# Nanobody design review: bacterial UPF0102 protein A2278_06070

Target sequence: MPDTRGVGGLGEKIASDFLKKSGYRVIEKNFRSRYGEIDIIALDGQDIVFVEVKLRNNLSFGSGREAVSPAKQLRIIKSAVDYIKKKSLEGRNVRFDVIEVCGRRDTVEHIKSAFGSSRLYTL

Starting nanobody, numbered sequentially along the chain: EVQLVESGGGLVQPGGSLRLSCAASGRTEDVLFMGWYRQAPGKGRELVAGISDSGDTTGYADSVKGRFTISRDNAKNTLYLQMNSLRPEDTAVYYCAFLLVTRPPGGKIAKNYWGQGTLVTVSS

Backbone model:
């Protein structure tokens, strides 16, 4: 396993603070379900936004972005369903976003609606 | 823009200490994060230590944990790195960076702004 200590937790803090300064309300961090983890859960107005935080260190090749794998997308979606049921939030619009924290380019980019299905928007 | 000036680098023997300073001026109101990075010859730039704008969250690279301490003085807009028990492998150019929210066409992003760097050499 790569070393997950060091500065890894700072990326999530950076992403959370970026969302707050962008007008989102962060309501939960590091939500765990039996299917996996969701890094950040936030409100964009009435929409519930499930956010995956990715650290990206490589600016070479013009596409240093790494997509969230289909298997991880499914785990995040299943975890979001559990969250919605646990909090009785059925019927709310939902969205799945990615925030990339790029250490070499020193940018934070928010990719809205990075994955997911419209059927989950109306649980 | 924001302007960052590092100071405090120099030559020091193994086991010695140095304190780096980074004075910030200009636009600082949208800071999310401040950090010290280093770049050894032939290597990529790596984050060594970081601190959130509120000061409530800090983090360190494993190679420096327990030896380096990041801190800041908000009244003076100055970021510090106390480096103790220095080793030859700590030899590098050290850069400070402030990560600021910006508003380019197409929405908000955050971007690091960098100082010029200060050289730290740890050698007998």

All structures and binding outcomes here were computed, and none was measured.

## 1. S52→F/S54→D

My read on S52→F/S54→D was a gain in predicted affinity, and the variant became the parent. In CDR2, S52 had rested against target K13, whereas F52 covered L10, K13 and I14 on the target helix. Binder D54 replaced a glancing contact with a salt bridge to target K13, taking over from binder D56. Binder D56 and T58 gained backbone hydrogen bonds to target D3. Either substitution could have supplied the benefit.

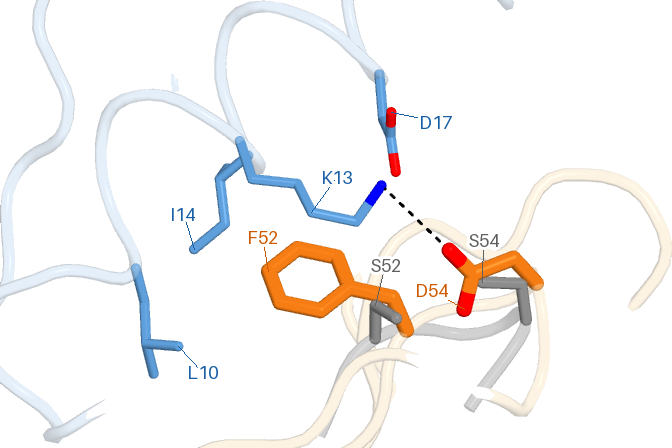
S52→F/S54→D is shown with old side chains in gray, new ones in orange, and target L10, K13, I14 and D17 in blue. Here and below, any dashes link polar atoms that lie close in one sampled model; the text goes by what most predictions agree on, which may be fewer bonds.

## 2. F52→V/D54→N

In silico, F52→V/D54→N lowered affinity sharply. The variant could not be placed reliably, so its contacts were unknown. Valine probably could not span the target L10, K13 and I14 patch as the ring had, and neutral asparagine could not keep the salt bridge to target K13.

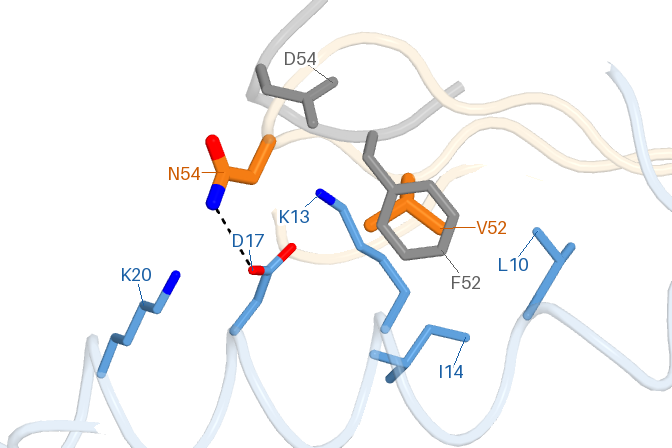
F52→V/D54→N is shown beside target L10, K13, I14, D17 and K20.

## 3. T57→K

Predicted binding with T57→K worsened greatly. Binder T57 had nestled among target D3, R5 and K13, and this substitution alone left no dependable model of the complex. A long, positive side chain probably fitted poorly so near two positive target residues.

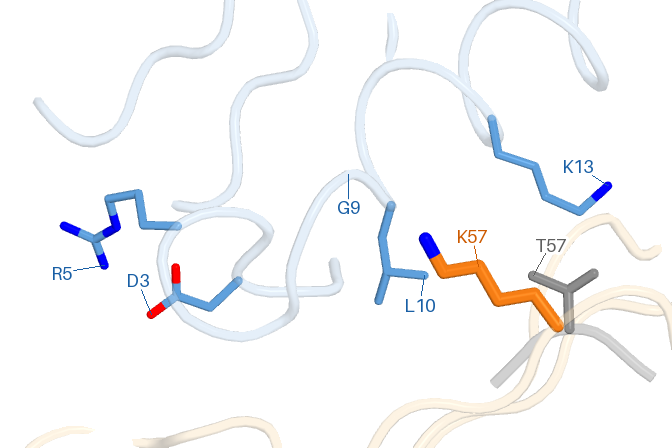
T57→K is shown among target D3, R5, G9, L10 and K13.

## 4. T58→E/A110→Y

The T58→E/A110→Y variant was predicted to bind far worse, and no convincing binding mode emerged. In the parent, binder T58 paired with the backbone of target D3 and R5 and hydrogen-bonded to T4. In CDR3, A110 paired with target V108 and lay against F18. Glutamate may have disturbed the first site, or tyrosine may have crowded the second.

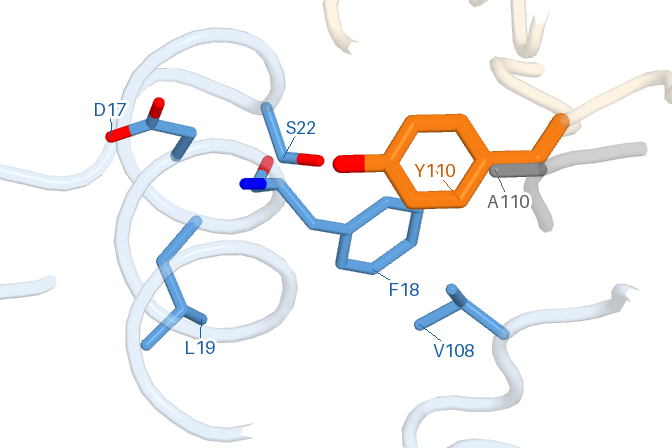
A110→Y is laid onto the parent's pose beside target F18, S22 and V108.

## 5. V31→T/D53→W

The V31→T/D53→W variant's modelled engagement with the target faded badly. CDR1 position 31 only grazed target K21 with either side chain. Binder D53 had formed a salt bridge with that lysine, while W53 found no lasting partner. CDR2 also lost its backbone bonds to target D3, and binder D54 came near the like charge of target D17. The missing bridge was a plausible cause, though it was not isolated.

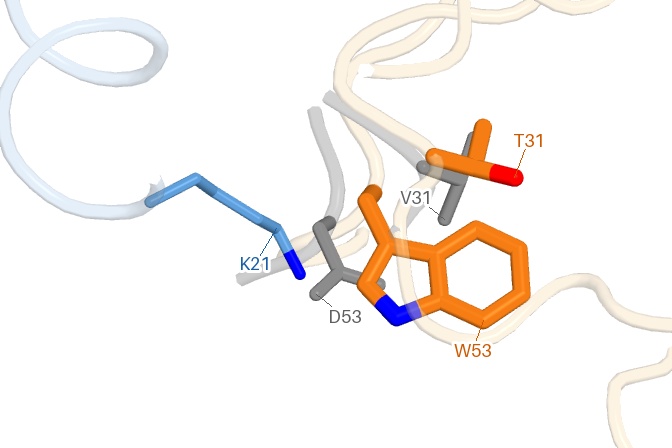
V31→T/D53→W is shown with target K21.

## 6. K111→H

My read on K111→H was no real difference in predicted affinity, so the parent stayed. Binder K111 skimmed target D106, and histidine skimmed D106 and T107. This CDR3 side chain seemed to contribute little in either form.

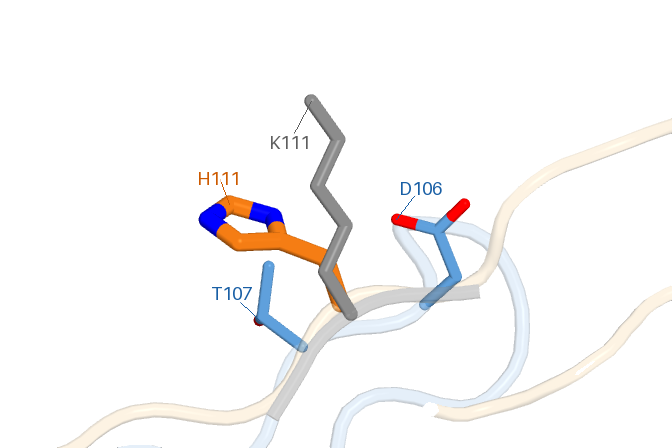
K111→H is shown beside target D106 and T107.

## 7. F33→Y/V101→I

In silico, F33→Y/V101→I cut affinity severely and left the binder without a reliable placement. Binder F33 had contacted target L10, and binder V101 had contacted target F18 and K21. The added hydroxyl or the bulkier branched chain may have fitted poorly, but the contacts did not explain so large a loss from such conservative changes.

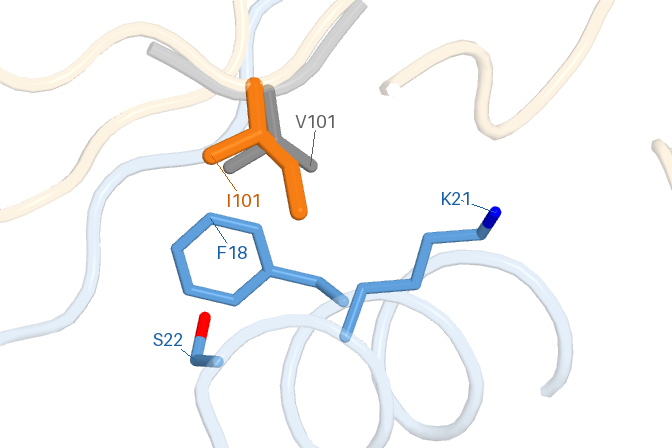
V101→I is shown with target F18, K21 and S22.

## 8. K108→N

Predicted binding with K108→N improved, and the substitution was carried forward. In CDR3, K108 had leaned on target F18 and S22. Asparagine kept the F18 contact and hydrogen-bonded to S22, suggesting that a short amide suited this polar spot better than a long, charged chain.

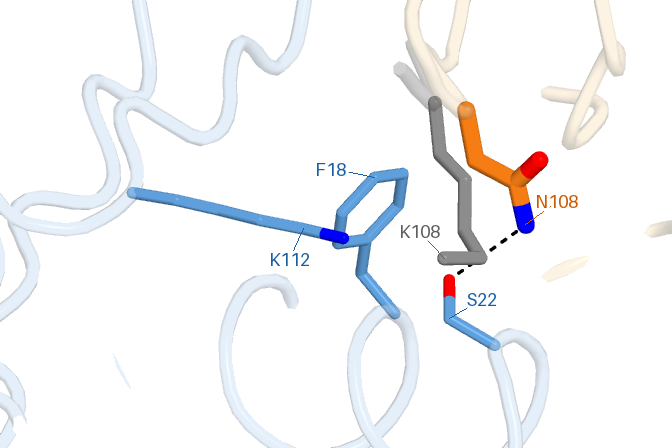
K108→N is shown near target F18, S22 and K112.

## 9. V101→L/N112→L

The V101→L/N112→L variant was predicted to bind better and became the parent. Both CDR3 positions kept their partners: L101 lay against target F18 and K21, and L112 retained the packing and backbone bond with target D106. Nearby, binder L99 gained contact with target V108, and binder I109 with target T107. The loop may have seated more snugly, though neither leucine could be credited alone.

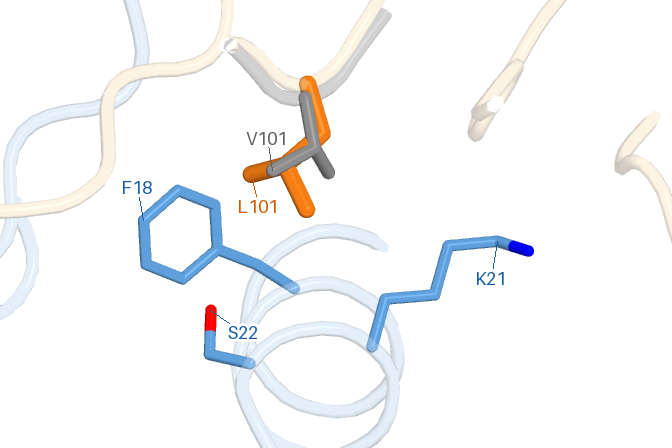
V101→L is shown with target F18, K21 and S22.

## 10. T57→I/N108→I

The T57→I/N108→I variant's predicted engagement fell steeply. Binder I57 lost threonine's contacts with target D3, R5 and K13, and its CDR2 neighbours lost hydrogen bonds to target D3 and T4. Binder I108 still touched target F18 but could not bond to S22. A restored salt bridge from binder D56 to target K13 apparently did not compensate.

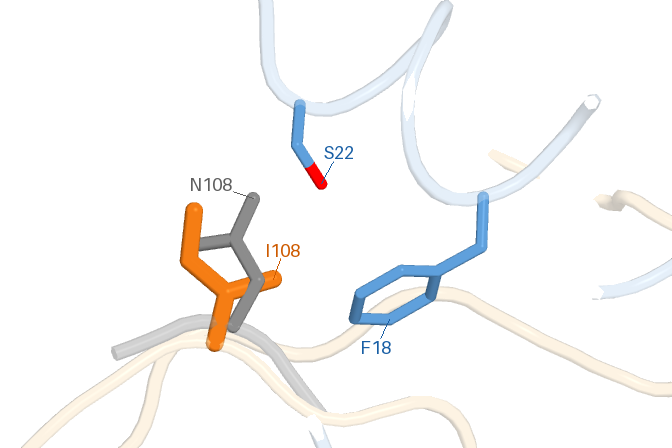
N108→I is shown beside target F18 and S22.

## 11. F52→N/L99→I/K111→N

My read on F52→N/L99→I/K111→N was a large loss in predicted affinity. Binder N52 kept target K13 but gave up L10 and I14, while binder positions 99 and 111 kept their partners. The nanobody shifted, losing its salt bridges to target K13 and K21, and framework R45 and L47 formed backbone bonds with target L59 and N57. Removing the ring was the likeliest cause, although three positions changed together.

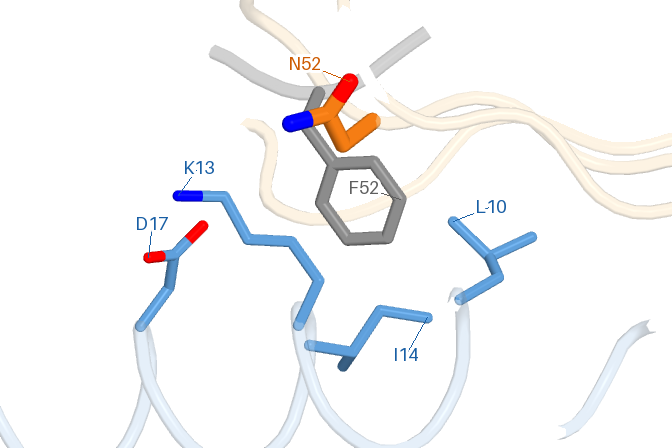
F52→N is shown with target L10, K13, I14 and D17.

## 12. L32→M

Predicted binding with L32→M held, and the parent was retained. Methionine covered the same target residues as leucine: D17, F18 and K21. Extra packing elsewhere, including binder F33 against target I14, may have been offset by binder D53 approaching the negative charge of target D17.

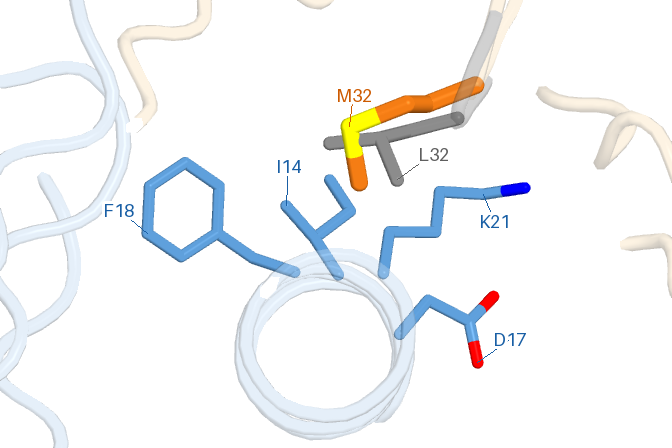
L32→M is shown beside target I14, D17, F18 and K21.

## 13. L99→Y/L112→M

The L99→Y/L112→M variant was predicted to bind much worse. Binder L99 had packed against target V108, whereas Y99 also reached I14, D106 and T107 and hydrogen-bonded to the T107 backbone. Binder M112 preserved the contacts with target D106. Framework Y60, however, lost its backbone bond to target V7. Added bulk may have disturbed that separate pairing, since the local contacts did not explain the loss.

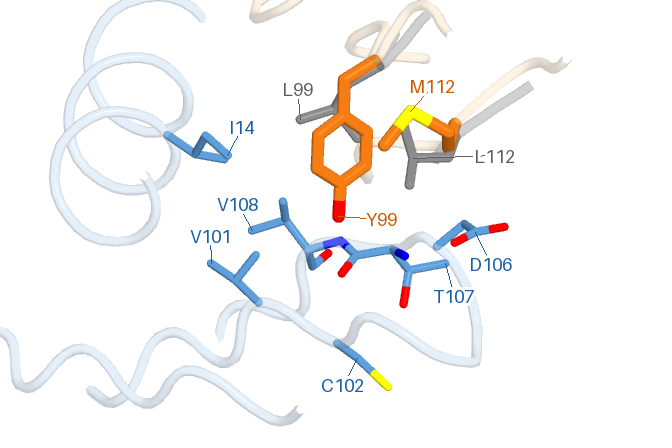
L99→Y/L112→M is shown with target I14, D106, T107 and V108.

## 14. L32→I/T102→L/I109→Y

The L32→I/T102→L/I109→Y variant's modelled engagement strengthened, making it the parent. Binder I32 kept target F18 and K21 but left D17, and binder D53 gained packing against K21. Binder position 102 had no consistent partner before or after. Binder Y109 traded isoleucine's contact with target T107 for light touches on F18, V108 and E109. These changes offered no clear explanation for the gain.

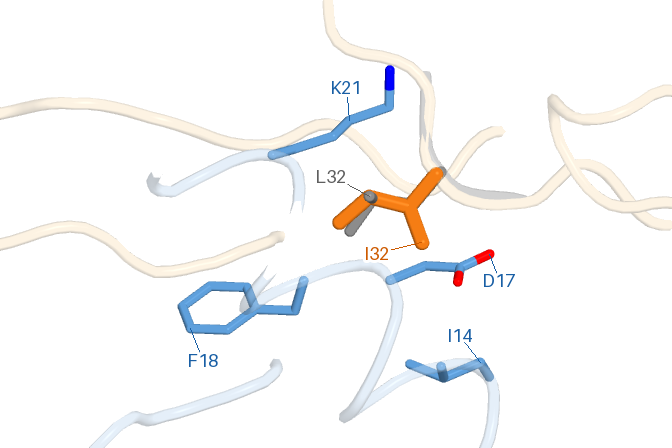
L32→I is shown beside target I14, D17, F18 and K21.

## 15. I32→D

In silico, I32→D lowered affinity. Binder D32 formed a salt bridge with target K21 but lost target F18, and binder D53 stopped packing against K21. Hydrophobic cover on F18 was probably worth more than a second acid beside a lysine that already had a partner.

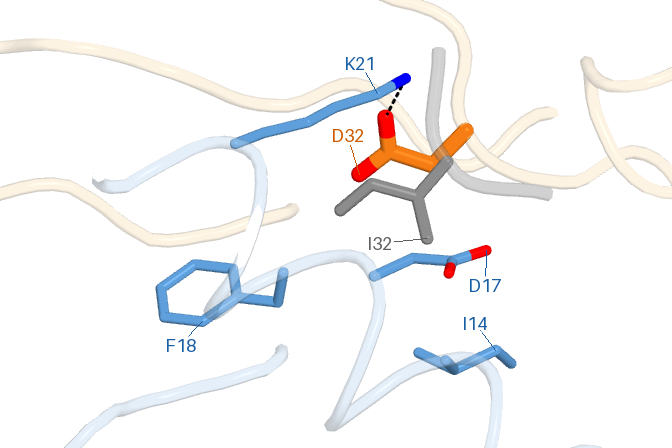
I32→D is shown with target I14, D17, F18 and K21.

## 16. G59→N/L101→R

Predicted binding with G59→N/L101→R worsened drastically, leaving no trustworthy pose. Binder G59 had brushed target R5, V7 and L10, where a side chain might obstruct strand pairing. Binder L101 had covered target F18 and K21, where arginine would bring two positive charges together. Either could have been responsible.

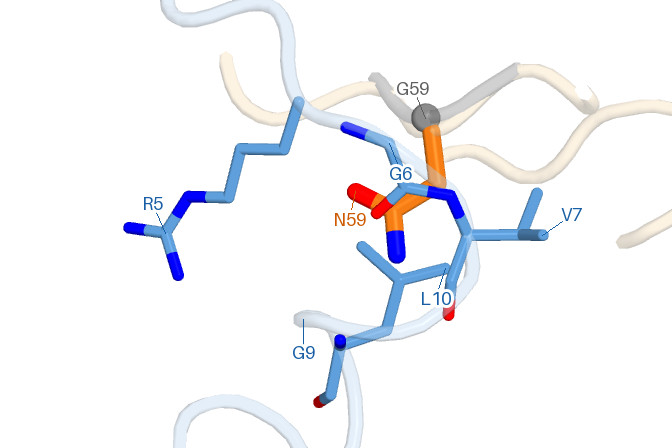
G59→N is laid onto the parent's pose beside target R5, G6, V7, G9 and L10.

## The resulting design and what the target favors

Variant 14 was the best overall, with far better predicted binding than the start. It carried L32→I/S52→F/S54→D/V101→L/T102→L/K108→N/I109→Y/N112→L.

Final sequence: EVQLVESGGGLVQPGGSLRLSCAASGRTEDVIFMGWYRQAPGKGRELVAGIFDDGDTTGYADSVKGRFTISRDNAKNTLYLQMNSLRPEDTAVYYCAFLLLLRPPGGNYAKLYWGQGTLVTVSS

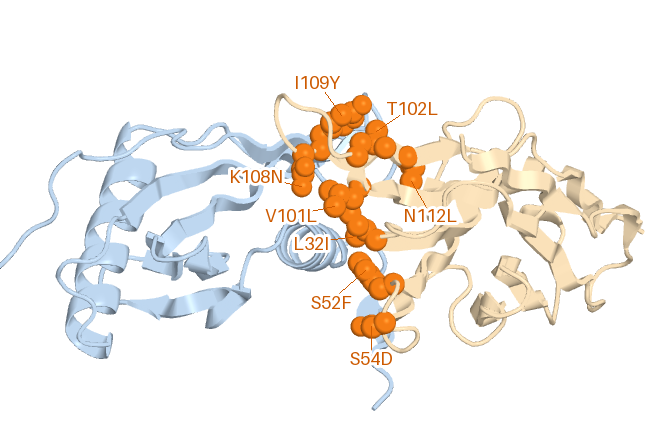
The whole complex is shown with the target in pale blue, the binder in pale orange and the substituted side chains as orange spheres.

The predictions favored a binder that paired with two target strands and covered the helix. Binder D56, T58 and Y60 bonded to the backbone of target D3, R5 and V7, with T57 packed alongside. Binder A110 and L112 paired with target V108 and D106, supported by binder L99 and W114.

On the helix, the favored arrangement put a phenyl ring at binder position 52 over target L10, K13 and I14, and aliphatic chains at binder 32 and 101 against target F18 and K21. Binder D53 and D54 met target K21 and K13, respectively, and binder N108 bonded to target S22. Only K108→N was isolated as a gain, while binder positions 32 and 111 tolerated methionine and histidine, respectively.

The predictions argued directly against lysine at binder 57 and aspartate at 32. Less certainly, because the substitutions came in groups, they argued against shrinking binder 52, removing the acids at 53 or 54, adding bulk at 59, 99 or 110, and placing a positive charge at 101. New contacts were a poor trade when the existing strand pairing was lost.